# Side-chain swaps in a nanobody against a ribonuclease P protein

The starting design is a nanobody modelled with all three CDR loops and a little of its framework against the ribonuclease P protein component from Alphaproteobacteria. The structures and binding changes here are computational predictions, not experimental observations.

Target: MPARPPRLKQRREFQRVAAKGQRAARPGLVLQALPAPGQPLRVGFTTTKKLGNAVTRNRARRRLREAARLLLGDGRTAGFNLVLIGRDATATRDFETLLGDLRGALRQAGVSPAQRVAEPVR

Starting nanobody: QVKLQESGGGLVQPGGSLRLSCASSVPFSSINAMGWYRQAPGKQRELVAGIPGRIMTKYADSVKGRFTISRDDAKNTVFLQMNSLTTEDTAVYYCNALLYVGGKNRNYWGQGTQVTVSS

The predicted pose of the binder on its target:
Amino acid sequence: MPARPPRLKQRREFQRVAAKGQRAARPGLVLQALPAPGQPLRVGFTTTKKLGNAVTRNRARRRLREAARLLLGDGRTAGFNLVLIGRDATATRDFETLLGDLRGALRQAGVSPAQRVAEPVR
Amino acid sequence: QVKLQESGGGLVQPGGSLRLSCASSVPFSSINAMGWYRQAPGKQRELVAGIPGRIMTKYADSVKGRFTISRDDAKNTVFLQMNSLTTEDTAVYYCNALLYVGGKNRNYWGQGTQVTVSS
């Protein structure tokens, strides 16, 4: 069962990813990806103020968090700091289509899960 | 077993070049990130260059423009081309791989290869 990816929390970290990361824009979100070799995956979530009221912005963030959990929560992705930015459509877009947007953005940025190295079942 | 084998270190004059290699016992499809780190005497180990995923690279500021990380997926090997070496580059260089093993991401390290830059 996928878990929530670790979070980017600090303003400085969001600023660094925005300034130095690669961007991949899709109708349902913008991805910013910054290489962080040797580090676990960390994911930040934000929206623009243009997304209307707080309810709409919170829904967009929640949907982005759920999409990230489903596509990045199996622990097989690492070595990046990511920021997912909500857009106008994020709160209302068909959720499977939103997942497709994230998958495509990840592929465009070269963020791929590693295949599991064989190990005894727990 | 995950094994990383470095090669290519040695003694070189300032201004010279060396090429380090690191062969992985597991295919790159199993690796989240490869990288080179170095540790000079009395200093902490520091990132030199990394290549996470398939496209992006990251370099320490002190080596940008002089060092290039690359990979050969068919040989499961990552390389570090080091040009315009200075005495400040003298260190043990370690290969690193970040792998998903046992339900978590783990860093694996090679034994290290000595690079000495002196006249």

Numbering is sequential along each chain, with no antibody scheme. CDR2 covers the target's Pro35, Pro37 and Phe80 and reaches its Gly110. CDR1 and CDR3 meet the target's Asp74–Ala78 loop and its tail around Gln115, often through backbone hydrogen bonds. Swaps are always in the nanobody, and each variant is built on and compared with the working design, the best so far.

## Histidine in place of Val101

Val101, in CDR3, rests against the target's Val117. Predicted binding drops sharply with histidine, and the model cannot place the variant reliably. A polar ring may be a poor substitute in this small hydrophobic contact.

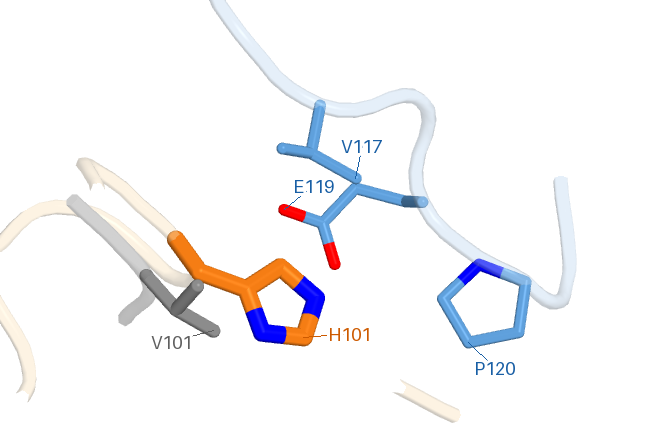
Histidine in place of Val101 near target Val117, Glu119 and Pro120, with the old side chain gray, the new orange and target residues blue. In every panel, a dashed line is a polar contact in that particular model; the discussion ignores those that don't recur across predictions.

## Threonine in place of Leu99

Leu99, in CDR3, only grazes target Val117. The threonine variant should bind far less tightly, and its docking is uncertain. So faint a contact explains little; perhaps leucine supports the loop itself.

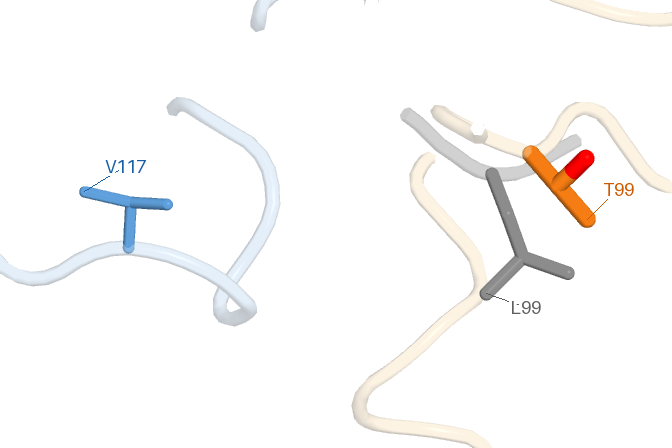
Threonine in place of Leu99, beside target Val117.

## Aspartate in place of Asn32, lysine in place of Asn105

Asn32, in CDR1, hydrogen-bonds to the backbone of target Arg76 and Ala78, and Asn105, in CDR3, to that of Gly75. These swaps should make binding much weaker, and no dependable complex emerges. Aspartate lacks asparagine's donor group and lysine has a different reach, so either could be responsible.

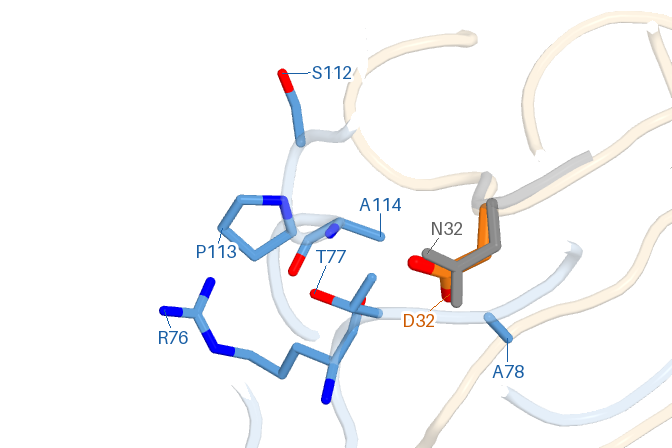
Aspartate in place of Asn32, overlaid on the earlier design's pose, near target Arg76, Thr77 and Ala78.

## Threonine in place of Ser29, phenylalanine in place of Pro52

Ser29, in CDR1, pairs backbone to backbone with target Gln115. Pro52, in CDR2, touches target Pro35, Pro37, Gly79 and Phe80. Per the model, binding rises greatly, making this the working design.

Thr29 keeps the backbone bond, and Phe52 keeps those neighbours except Gly79. The nanobody's Ser30 gains a bond to the Gln115 backbone, while its Tyr37 and Tyr100 lose bonds to the target backbone. An aromatic ring plausibly suits the proline and phenylalanine patch, though neither swap is tested alone.

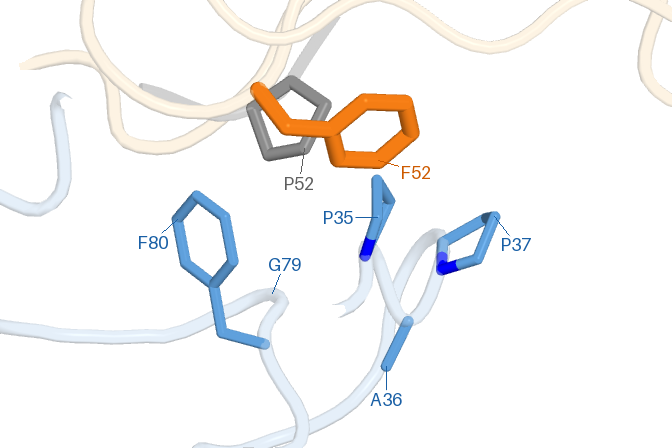
Phenylalanine in place of Pro52, beside target Pro35, Pro37 and Phe80.

## Methionine in place of Phe52, lysine in place of Tyr100

Phe52 occupies that patch, while Tyr100, in CDR3, lies against target Gly75, Arg76 and Arg116. This variant should bind far more weakly, and has no trustworthy placement. Both rings are gone, and lysine may also be repelled by the arginines.

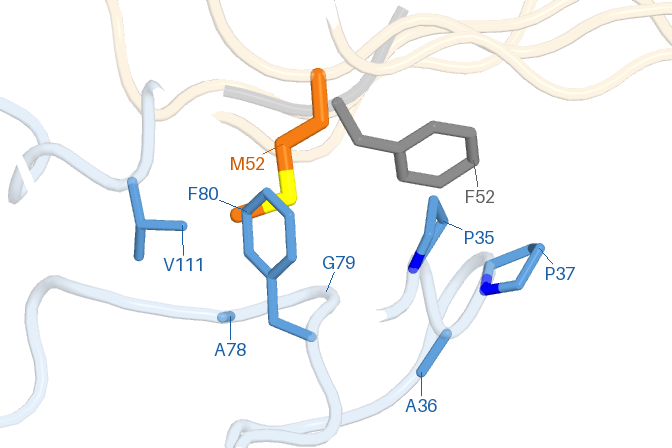
Methionine in place of Phe52, overlaid on the earlier design's pose, near target Pro35, Pro37 and Phe80.

## Glutamine in place of Phe52, serine in place of Asn105

Phe52 supplies nonpolar contact and Asn105 the bond to target Gly75. Swapping both should loosen binding greatly, and the interface is unresolved. Glutamine may be too polar for the patch, or serine too short for the bond.

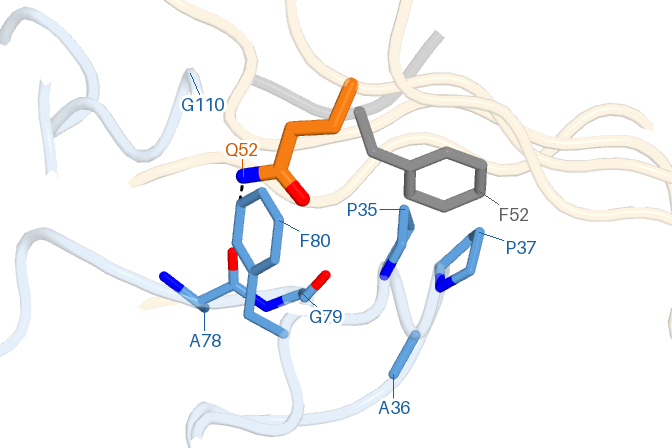
Glutamine in place of Phe52, near target Pro35, Pro37 and Phe80.

## Tyrosine in place of Ser30

Ser30, in CDR1, hydrogen-bonds to the target's Gln115 backbone. Predicted binding moves neither up nor down appreciably, so serine stays. Tyrosine gives up that bond but lies along target Gln115, Arg116 and Val117, and the nanobody's Arg54 gains a bond to the target's Arg107 backbone. The changes apparently cancel.

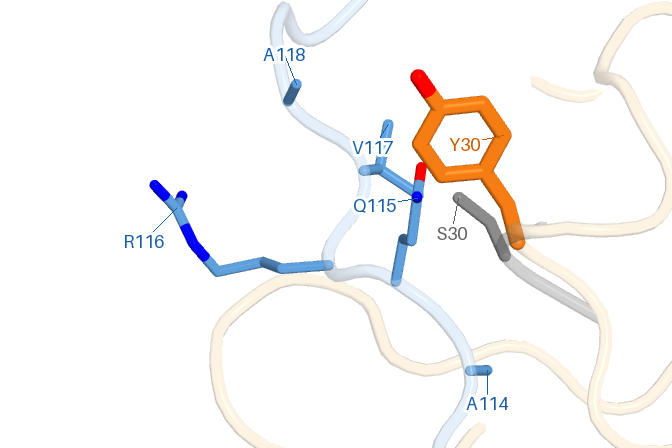
Tyrosine in place of Ser30, alongside target Gln115, Arg116 and Val117.

## Glycine in place of Ser30, isoleucine in place of Phe52

Ser30 bonds to the target's tail, and Phe52 covers the proline patch. The variant should bind much less tightly, and the model finds no convincing fit. Glycine may loosen CDR1, or branched isoleucine may fit worse than a flat ring.

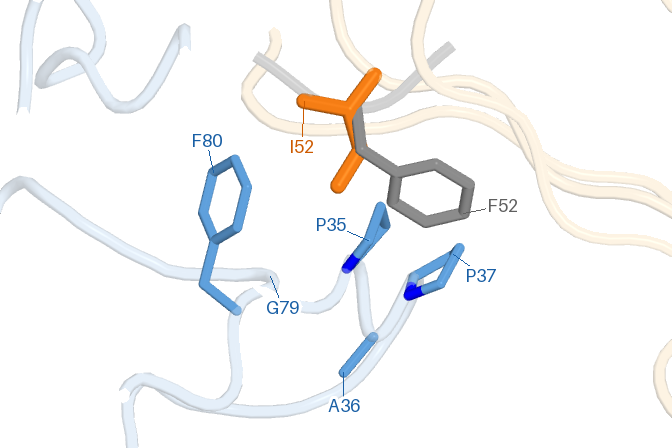
Isoleucine in place of Phe52, near target Pro35, Pro37 and Phe80.

## Isoleucine in place of Gly53, glutamine in place of Tyr100

Gly53, in CDR2, just brushes target Phe80 and Gly110; Tyr100 meets target Arg76 and Arg116. These swaps should weaken binding substantially, leaving the docking in doubt. Isoleucine could crowd the CDR2 turn, while glutamine offers the arginines no aromatic face.

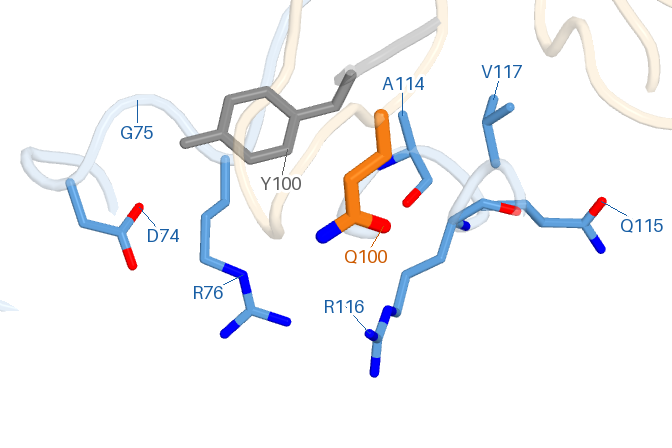
Glutamine in place of Tyr100, near target Gly75, Arg76 and Arg116.

## Tyrosine in place of Asn32, valine in place of Phe52

Asn32 holds the target's Arg76–Ala78 backbone, and Phe52 sits against its Pro35, Pro37 and Phe80. Modelled binding falls steeply, without a settled orientation. Tyrosine probably cannot reproduce the amide's bonds, and valine may underfill the patch.

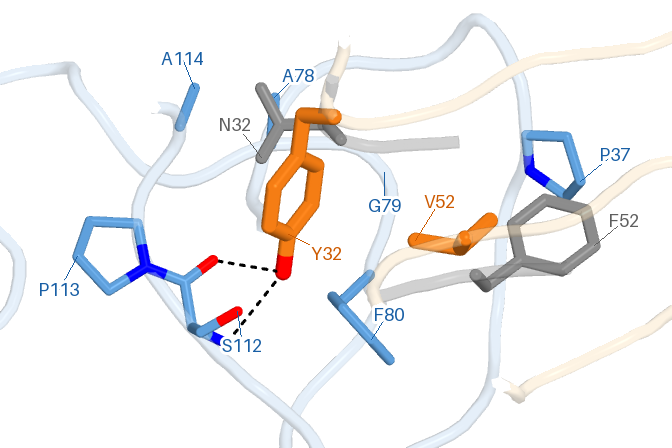
Tyrosine in place of Asn32 and valine in place of Phe52, near target Pro37, Ala78 and Phe80.

## Serine in place of Thr29, phenylalanine in place of Asn105

Thr29 bonds to the backbone of target Gln115, and Asn105 to that of Gly75. This variant should bind less tightly and is set aside.

Ser29 now hardly reaches Gln115. Phe105 contacts target Arg76, Thr77, Ala78 and Ala114, and the nanobody's Arg106 forms a salt bridge with target Glu119. However, its Ser30 and Asn32 lose their bonds to Gln115 and Arg76, respectively. The new contacts seemingly cannot repay the lost hydrogen bonds.

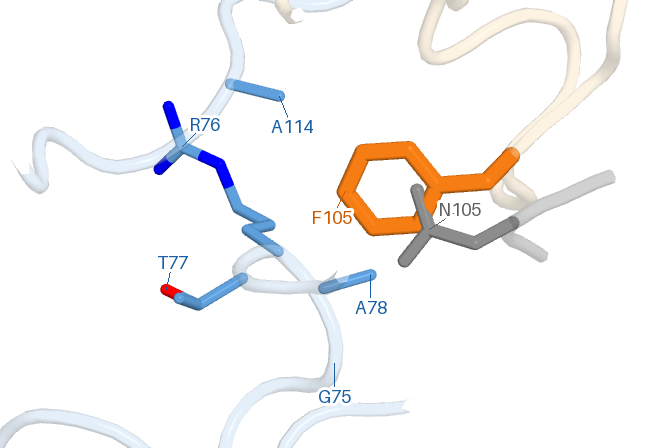
Phenylalanine in place of Asn105, beside target Arg76, Thr77, Ala78 and Ala114.

## Glutamate in place of Arg54, phenylalanine in place of Ile55

In CDR2, Arg54 pairs backbone to backbone with target Gly110, and Ile55 touches target Ala109 and Gly110. These swaps should make binding tighter, and both join the working design.

Glu54 keeps the backbone bond, settles against target Gly110 and Ser112, and hydrogen-bonds to Ser112. Phe55 retains isoleucine's partners. An acid may suit this arginine-rich target, and a ring may cover those small residues better, but their contributions cannot be separated.

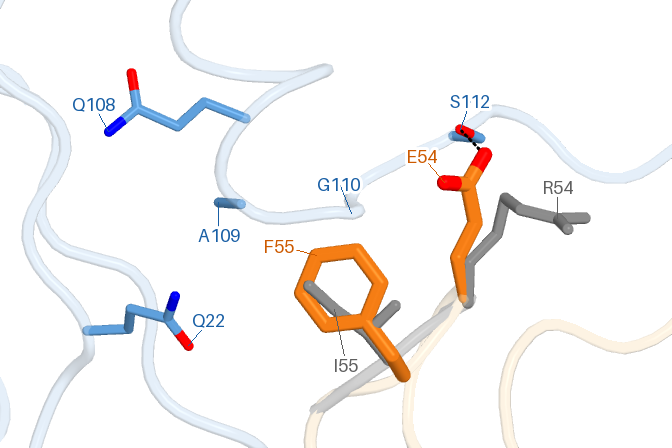
Glutamate in place of Arg54 and phenylalanine in place of Ile55, near target Ala109, Gly110 and Ser112.

## Tryptophan in place of Gly53, valine in place of Phe55

Gly53 skims target Phe80 and Gly110, while Phe55 covers target Ala109 and Gly110. Predicted binding moves far downward, with no credible complex. As with isoleucine, position 53 may lack room, though shrinking residue 55 could also matter.

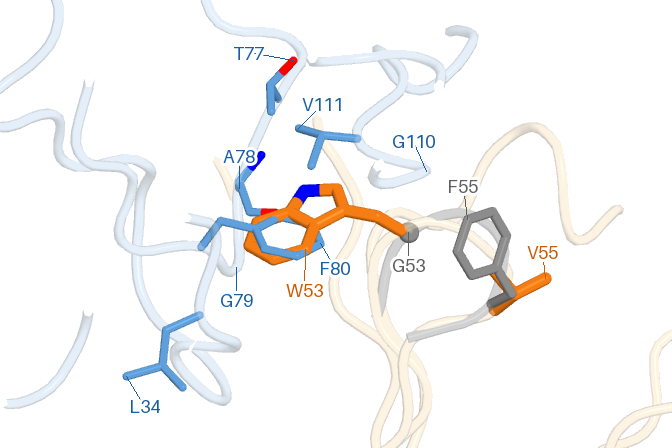
Tryptophan in place of Gly53 and valine in place of Phe55, overlaid on the earlier design's pose, near target Phe80 and Gly110.

## Methionine in place of Leu98, leucine in place of Asn107

In CDR3, Leu98 touches target Ala78 and Asn107 hydrogen-bonds to the target's Gly38 backbone. The variant should bind far more weakly, and its position is uncertain. Leucine's side chain cannot make that bond, and flexible methionine may fit less snugly.

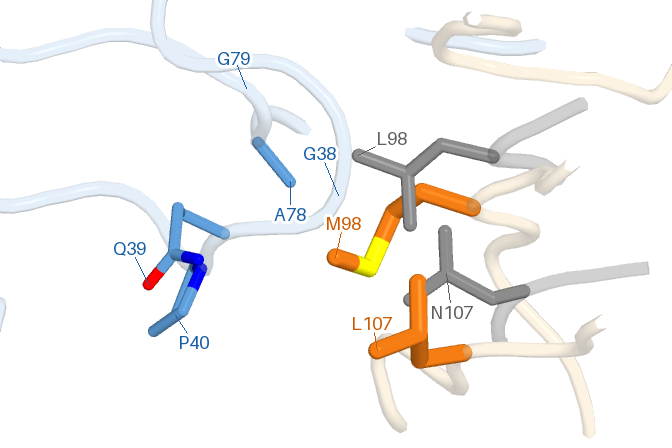
Methionine in place of Leu98 and leucine in place of Asn107, near target Gly38 and Ala78.

## Glutamine in place of Asn32, tyrosine in place of Phe52

Asn32 bonds to the target's Arg76 and Ala78 backbone, and Phe52 rests on the proline patch. These swaps should make binding much weaker, and the model settles on no clear arrangement. Both look conservative, but an extra methylene could misplace the amide, and a hydroxyl could lack room or a partner.

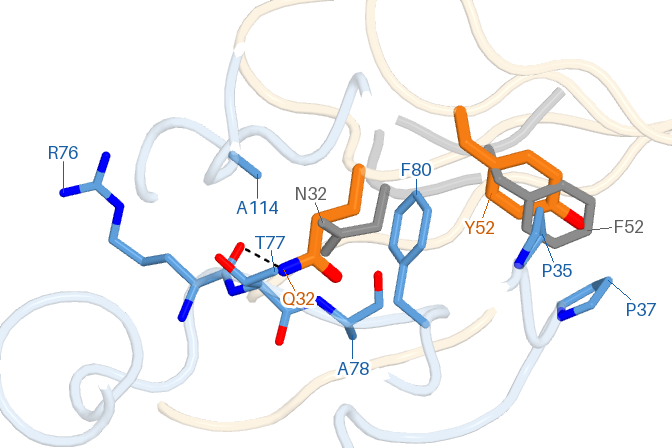
Glutamine in place of Asn32 and tyrosine in place of Phe52, near target Pro35, Pro37, Arg76, Ala78 and Phe80.

## Aspartate in place of Asn105

Asn105 bonds to the target's Gly75 backbone and touches its Ala78. Per the model, binding falls sharply, and the docking becomes unreliable. Aspartate has nearly the same shape but cannot donate to a backbone carbonyl. Together with the lysine, serine and phenylalanine variants, this suggests a need for a donor of asparagine's length.

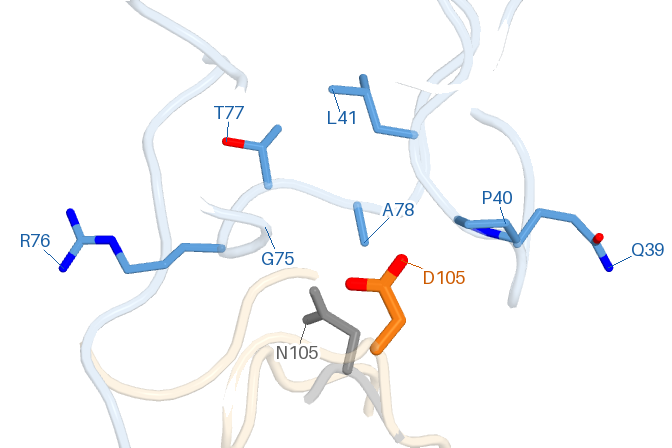
Aspartate in place of Asn105, overlaid on the earlier design's pose, near target Gly75, Arg76 and Ala78.

## Serine in place of Phe28

Phe28, in CDR1, makes no consistent target contact. The serine variant should bind more tightly, and becomes the working design.

Ser28 only brushes target Pro113. Thr29 trades its bond with target Gln115 for one from its backbone to target Arg76, while the nanobody's Val26 leaves target Val117 and Glu54 loses its bond to Ser112. The contacts do not clearly explain the gain; removing the ring may let CDR1 resettle.

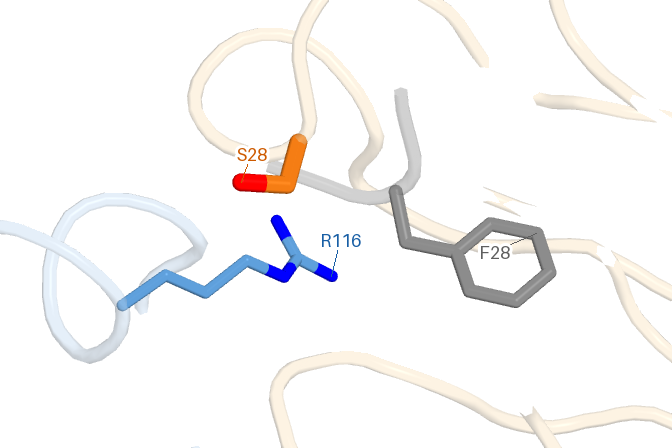
Serine in place of Phe28, with target Arg116.

## What this target wants from a binder

The best design overall carries Ser28, Thr29, Phe52, Glu54 and Phe55. It is predicted to bind far better than the start, with a confidently modelled interface.

Final nanobody: QVKLQESGGGLVQPGGSLRLSCASSVPSTSINAMGWYRQAPGKQRELVAGIFGEFMTKYADSVKGRFTISRDDAKNTVFLQMNSLTTEDTAVYYCNALLYVGGKNRNYWGQGTQVTVSS

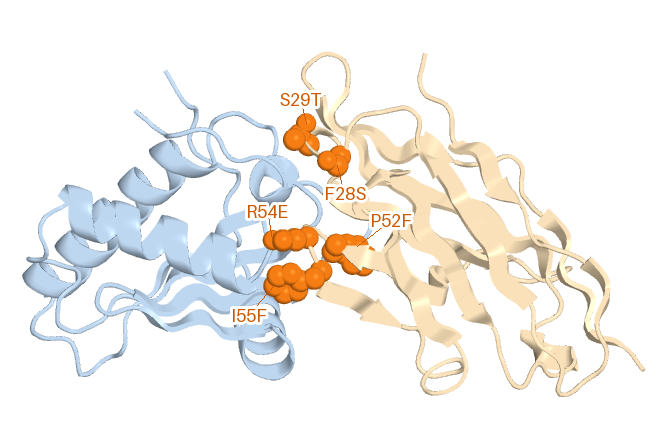
The final complex, target pale blue and nanobody pale orange, with changed side chains as orange spheres.

The predictions favor short, neutral amides facing the target's backbone: Asn32 at target Arg76 and Ala78, Asn105 at Gly75 and Arg76, and Asn107 at Gly38. They also favor nonpolar cover, with Phe52 and Met56 on the target's Pro35/Phe80 patch, Phe55 over Ala109 and Gly110, Leu98 against Ala78, and Tyr100 along Gly75 and Arg76. Glu54 fits beside target Gly110, and serine beats phenylalanine at nanobody position 28.

They disfavor aspartate at 105, threonine at 99 and histidine at 101, each tested alone. Bulk at Gly53 and replacing Asn32, Phe52, Tyr100 or Asn107 also look risky, though that evidence comes entirely from paired swaps.